A phenylalanine on an exposed strand is the landmark of this site, offering a binder both its ring and its backbone. It belongs to the target, an SseB protein N-terminal domain-containing protein from Microbacteriaceae.

Target sequence: MRREVIVPPALYLPLVSDPEGRGQLAVVQKLVDGRRGLLAYTALDRLADACGREQPWMLLMTSELDRIRQMQPFDVVAFDLDIPPQSRRGGRLG

Starting minibinder, 66 residues: GIPYEYYRPGFESEEELLRFQLEDAEENLARVRRMPPSRLRDRKRRFLEAAIRELRRRLAEVRRAQ

Modelled complex:
Amino acid sequence: MRREVIVPPALYLPLVSDPEGRGQLAVVQKLVDGRRGLLAYTALDRLADACGREQPWMLLMTSELDRIRQMQPFDVVAFDLDIPPQSRRGGRLG
Amino acid sequence: GIPYEYYRPGFESEEELLRFQLEDAEENLARVRRMPPSRLRDRKRRFLEAAIRELRRRLAEVRRAQ
Repeated sequence: MRREVIVPPALYLPLVSDPEGRGQLAVVQKLVDGRRGLLAYTALDRLADACGREQPWMLLMTSELDRIRQMQPFDVVAFDLDIPPQSRRGGRLG
Repeated sequence: GIPYEYYRPGFESEEELLRFQLEDAEENLARVRRMPPSRLRDRKRRFLEAAIRELRRRLAEVRRAQ
């Protein structure tokens, strides 16, 4: 039986620059199970630990997740996922 | 709805989560305010101030709904 998990009303999303367009994008990463995971953090210290102290971010209310999904498709929101440095090229997210 | 998964231990209640997030944001805002003036500092300050306003609003709503 699955344990119920409290969904945060607000999330910190790391942002990366869109190399082809103007503006910034949320980070969607392929997870080990093959799903596309939107990276989201419950605390800025957690985001800094996972992504870097200088990582740009935004606040997003969970009610806005459908808007993000329309612009950047994903299958699941991954809360507080740690990103090993060796899994990234260039030493930071995207 | 949208599925989600925690990769660190979660929270026992929405109020606990909101208090955690608010304390974290306030601590980080204090750190940013000690930075030398710059465009980066001002951008981080504005984001954190907005986050704190929203977290305070939600926390008040949750407490009223007790």

That landmark is target Phe79, and the binder's short strand pairs with it and with target Val77. The binder's first helix lies across target Ile6 to Ala10 and Thr42 to Arg46, while its second reaches Trp57, Leu59 and Met61. All structures and effects here come from computation and interface scoring, with nothing measured at the bench.

The first candidate combines P3D and Y7G. Binder Pro3 rests against target Val76, and Tyr7, just past the strand, leans on target Ala78 and Leu81. The pair ranks far better and becomes the working design. Asp3 keeps the proline's contacts, while Gly7 gives up the ring's packing but retains the backbone hydrogen bond to target Phe79. Binder Asp24 and Asn28 also pick up target Tyr12. This comparison alone cannot divide the credit between the swaps.

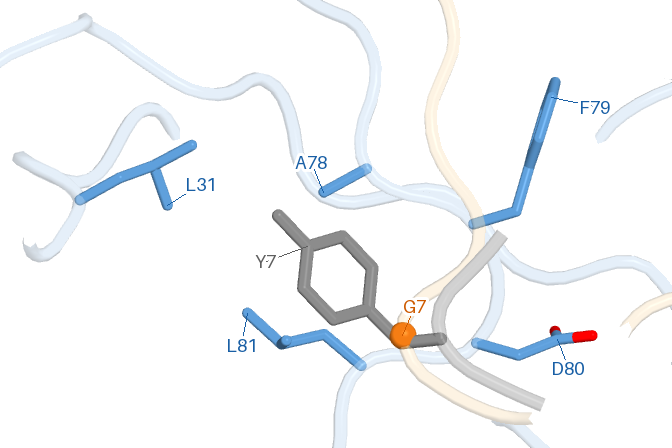
Y7G beside target Ala78, Phe79 and Leu81, with the old side chain in gray, the new residue in orange and the target in blue. Dashes in these pictures mark polar contacts in a single prediction; only those that persist from model to model count as bonds in the text.

Next come R8Y and N28L. Binder Arg8 touches target Asp80 and the similarly charged Arg46, while Asn28 hydrogen bonds to target Tyr12 and contacts Leu44. This candidate comes out far behind, with no reliable bound structure predicted. Leucine cannot make the Tyr12 bond, which may matter, but either swap could be responsible.

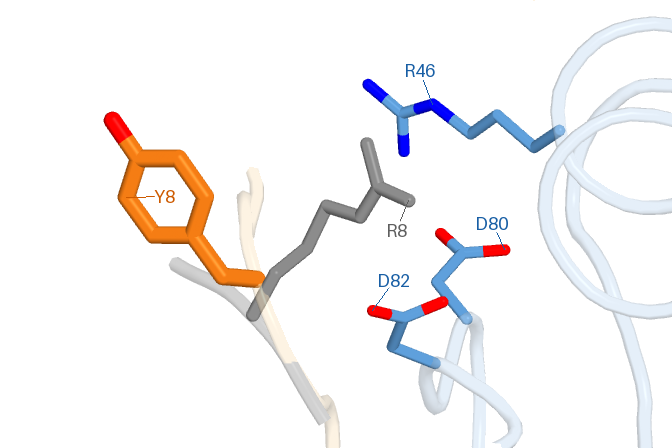
R8Y with target Arg46, Asp80 and Asp82.

R31M changes a first-helix arginine that, in the working design, only grazes target Leu44 and Asp45. The swap is expected to help and is carried forward. Met31 merely brushes target Leu44, so the contacts do not explain the gain.

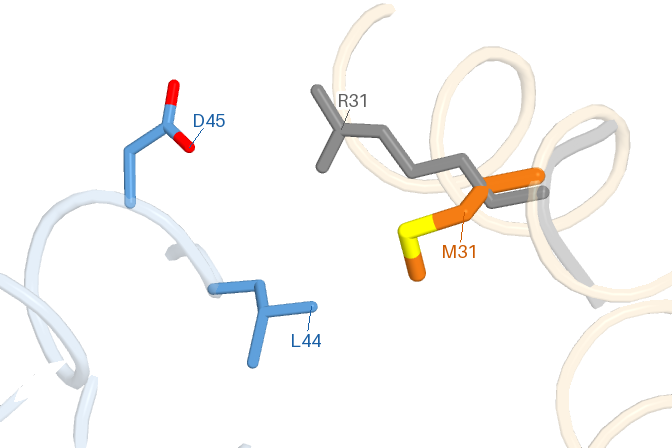
R31M near target Leu44 and Asp45.

In the second helix, L48Y replaces a leucine resting on target Leu59. It ranks worse. The tyrosine keeps that contact and hydrogen bonds to target Tyr12, but binder Arg8, Asn28 and Lys44 lose their packing against target Arg46, Leu44 and Trp57, respectively. Accommodating the ring in this background may cost more than the new bond returns.

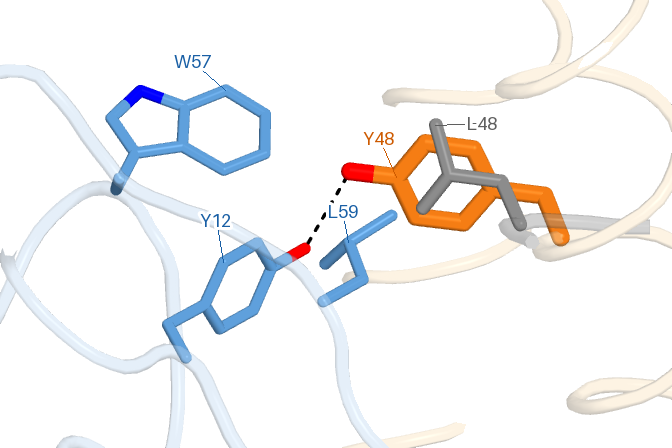
L48Y among target Tyr12, Trp57 and Leu59.

Y4L and N28M are tried together. Binder Tyr4 reaches from the strand into a largely hydrophobic patch of target Val7, Thr62, Leu65, Val77 and Phe79, and Asn28 bonds to target Tyr12. The result is far inferior by the score, and the binder cannot be placed with confidence. Leucine may underfill the patch, and methionine lacks asparagine's amide, though these effects are not separated.

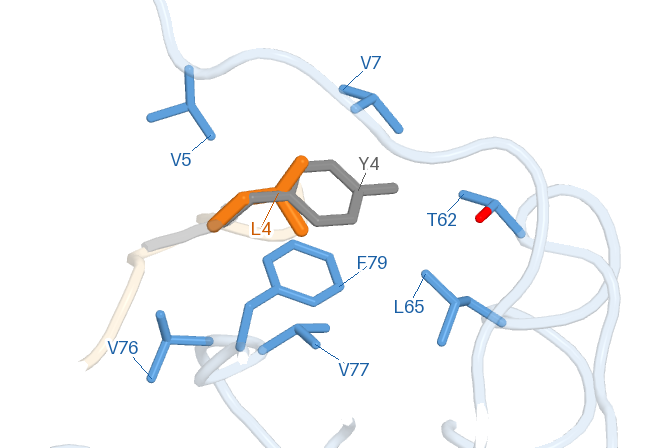
Y4L facing target Val7, Thr62, Leu65, Val77 and Phe79.

L48P returns to the binder leucine that contacts target Leu59. It ranks far worse and yields no dependable complex. Proline lacks a backbone amide hydrogen, so a likely cause is disruption of the second helix.

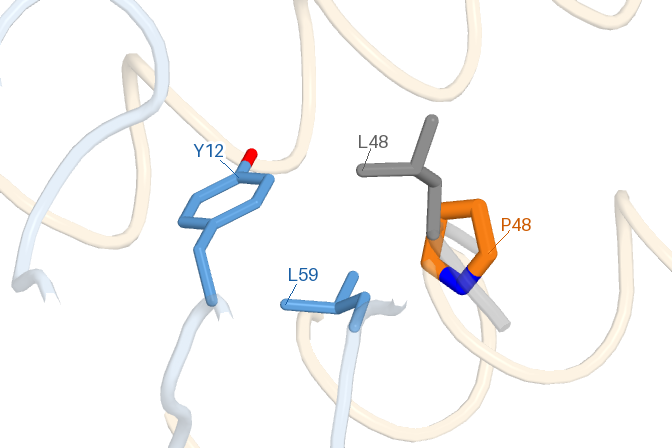
L48P with target Tyr12 and Leu59.

D24E lengthens a first-helix aspartate that touches target Ala43 and hydrogen bonds to target Tyr12 and the backbone of Leu44. The candidate is predicted to bind far more weakly, and its placement is uncertain. Since the charge is unchanged, reach is the probable issue: an extra methylene could carry the carboxylate past its partners.

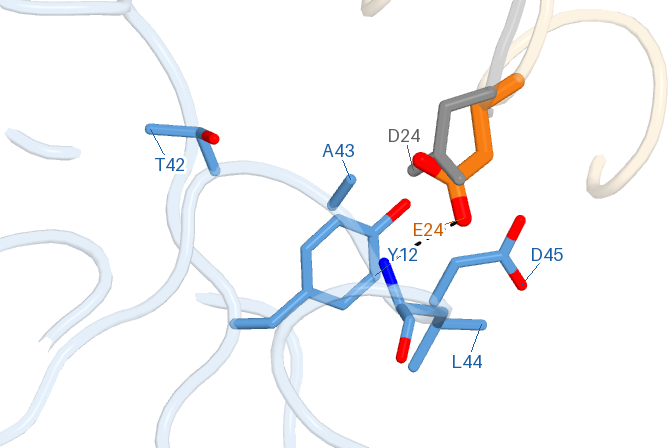
D24E beside target Tyr12, Ala43, Leu44 and Asp45.

G7Y puts tyrosine back where binder Gly7 makes only a backbone bond to target Phe79. It comes out far behind in the prediction. The ring regains target Ala78 and Leu81, yet binder Ile2, Glu5 and Phe11 lose their packing on target Phe74, Val76 and Thr42, respectively. This isolates the value of glycine, which may let the loop turn in a way that seats its neighbors better.

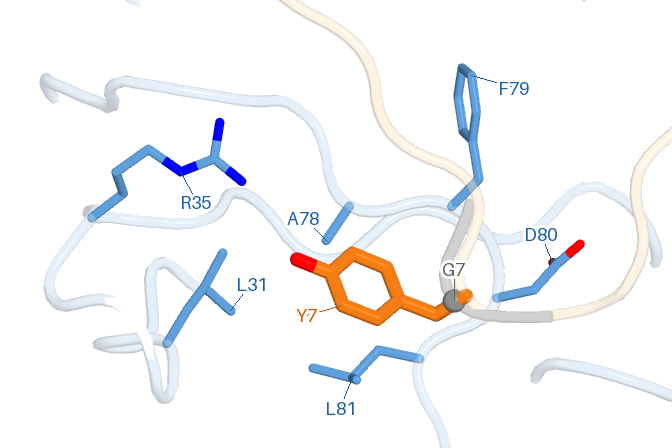
G7Y alongside target Ala78, Phe79 and Leu81.

Another candidate pairs E5L with E14W. Binder Glu5 forms a salt bridge with target Arg35 and touches Val76, whereas Glu14 hardly reaches target Ile6. Together the swaps are expected to hurt badly. Leu5 preserves the strand pairing, Trp14 lies against target Ile6 and Val7, and binder Asp3 takes up a bridge to Arg35. Losing the Glu5 bridge, along with binder Tyr4's contact with target Thr62, may outweigh these additions, but neither swap is tested alone.

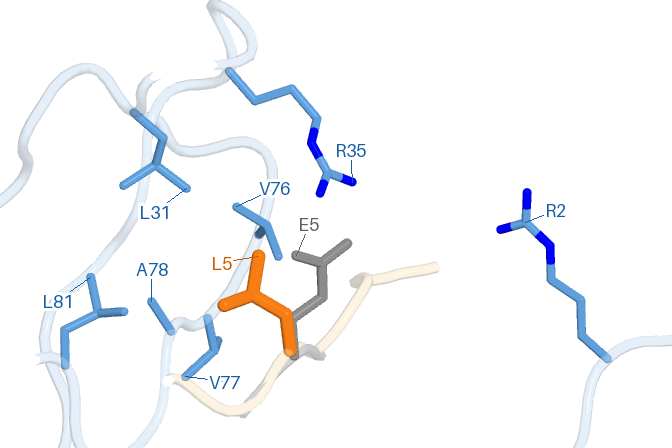
E5L with target Arg35, Val76 and Ala78.

L18Y and F20N both alter the first helix, where Leu18 meets target Pro9 and Phe20 covers target Thr42, Ala43 and Arg46. The combination is inferior by the score. Tyr18 still meets the proline, but Asn20 finds no lasting partner, and binder Arg8 stops packing against target Arg46. The missing phenyl ring is a plausible cause, although the tyrosine may contribute.

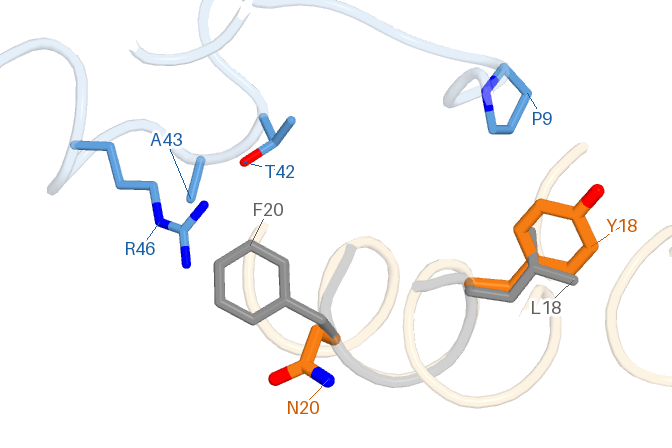
F20N and L18Y with target Pro9, Thr42, Ala43 and Arg46.

F47A trims a second-helix phenylalanine that sits against target Leu59. This candidate is predicted to bind far more tightly and becomes the working design. Ala47 still reaches that leucine, and over on the strand, binder Asp3 gains a backbone hydrogen bond to target Asp75. Removing bulk perhaps lets the whole binder settle more favorably.

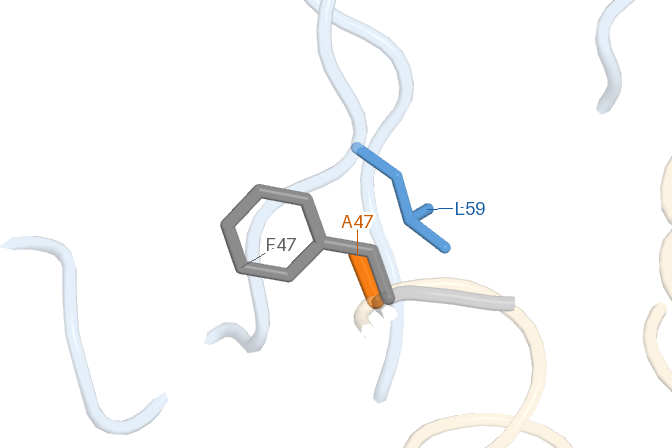
F47A next to target Leu59.

L17F comes with L55I. Binder Leu17 lies on target Ile6 and Pro8, and Leu55 on target Pro9. The pair ranks far worse. Those contacts survive and Phe17 adds target Thr42, but binder Ile2 leaves target Arg69 and Phe74, and the backbone bond to target Asp75 disappears. One or both swaps may shift the helices enough to loosen the start of the binder's strand.

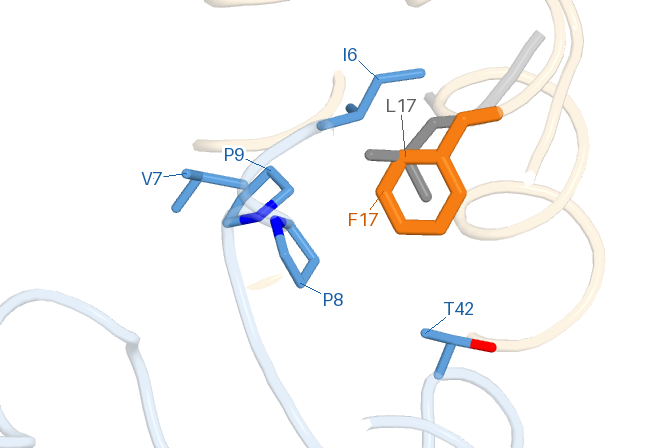
L17F among target Ile6, Pro8 and Thr42.

L48Y is now tried with Ala47 next door, again replacing a leucine on target Leu59. It ranks about the same, so Leu48 stays. Tyr48 contacts target Tyr12, Trp57 and Leu59 and hydrogen bonds to Tyr12, while binder Asn28 loses its own bond to that residue. The smaller neighbor may make room for the ring, leaving a roughly even trade of hydrogen bonds.

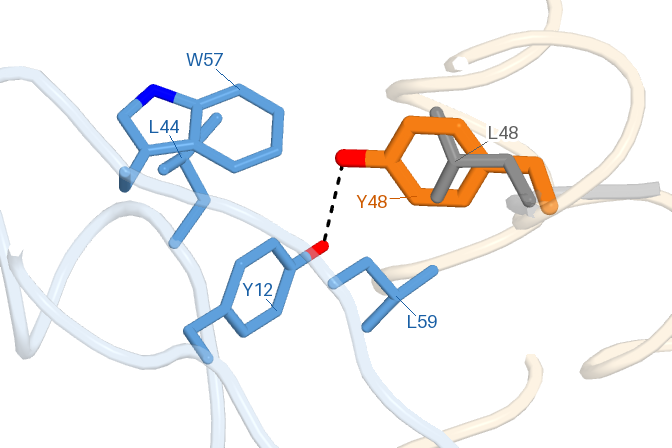
L48Y with target Tyr12, Leu44, Trp57 and Leu59.

E14R and E54Q change binder glutamates that skim target Ile6 and rest on target Met61, respectively. The prediction comes out about level, and neither swap is kept. Arg14 and Gln54 make the same contacts as before, suggesting that negative charge matters little at these positions.

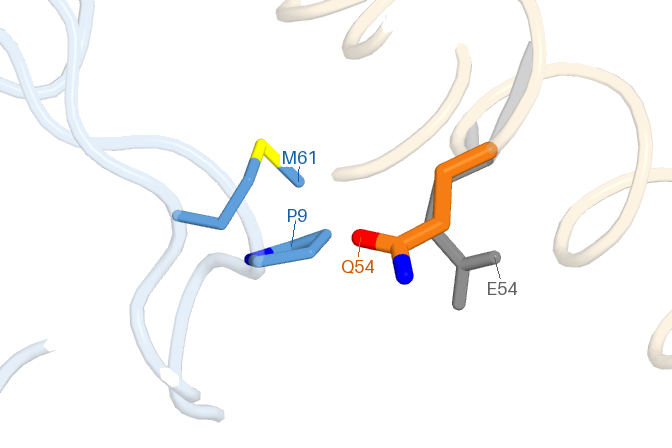
E54Q near target Pro9 and Met61.

L17H puts an imidazole in place of the binder leucine on target Ile6 and Pro8. It is far inferior by the score, and no trustworthy binding arrangement emerges. A polar ring probably suits this nonpolar stretch poorly.

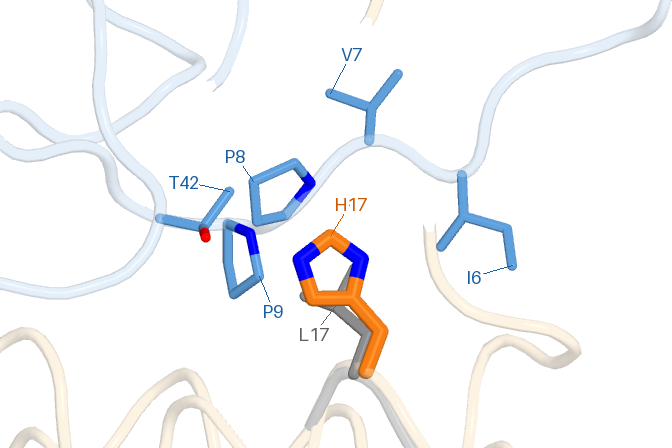
L17H beside target Ile6, Pro8 and Thr42.

A47V enlarges the binder alanine touching target Leu59. The swap is expected to hurt. Val47 holds the same contact, while binder Gln21 loses its packing on target Pro8. With both valine and phenylalanine behind alanine, small size seems preferred, and valine's lower helix propensity may add to the cost.

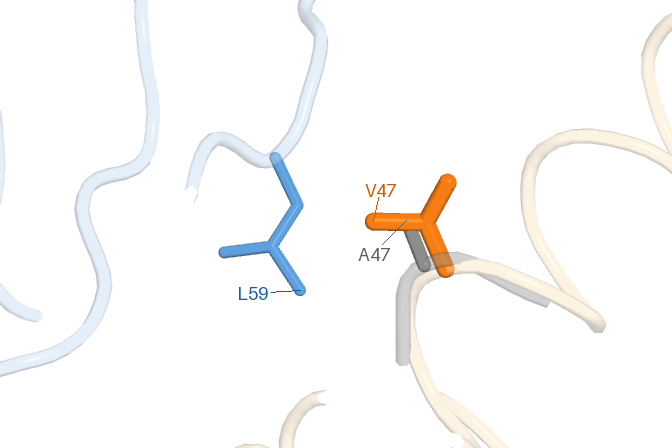
A47V next to target Leu59.

The best design overall carries P3D, Y7G, R31M and F47A. It ranks far better than the start, and its interface is predicted with confidence.

Final sequence: GIDYEYGRPGFESEEELLRFQLEDAEENLAMVRRMPPSRLRDRKRRALEAAIRELRRRLAEVRRAQ

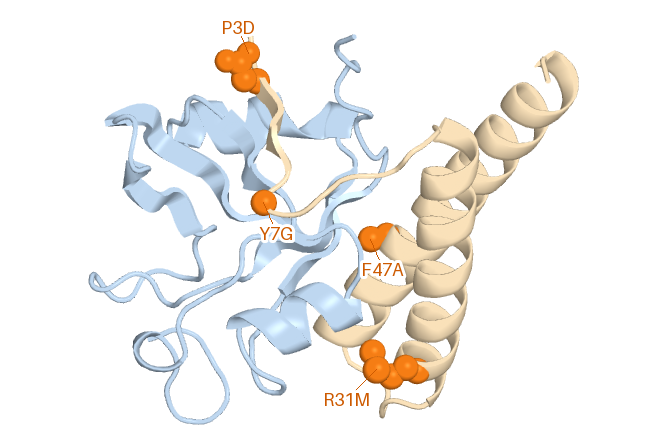
The whole final complex, with the target in pale blue, the binder in pale orange and the side chains that differ from the start as orange spheres.

For this target, the predictions favor a binder strand paired with the backbone of target Asp75, Val77 and Phe79, ending in glycine at binder position 7. The favored strand places aromatic Tyr4 in the hydrophobic patch and acidic side chains near target Arg35, though the evidence for those comes from paired swaps. In the first helix, the predictions prefer aliphatic Leu17 on target Ile6 and Pro8, and the short carboxylate of Asp24 at target Tyr12 and the Leu44 backbone. Binder Phe20 and Asn28 also look worth keeping, again on paired evidence, and methionine ranks above arginine at 31.

In the second helix, small Ala47 and nonpolar Leu48 suit target Leu59. The changes to avoid are proline within that helix, bulk at binder position 7 or 47, a longer acid at 24 and a polar ring at 17. Treat larger side chains with caution even when they add local contacts, because in these models they often loosen the interface somewhere else.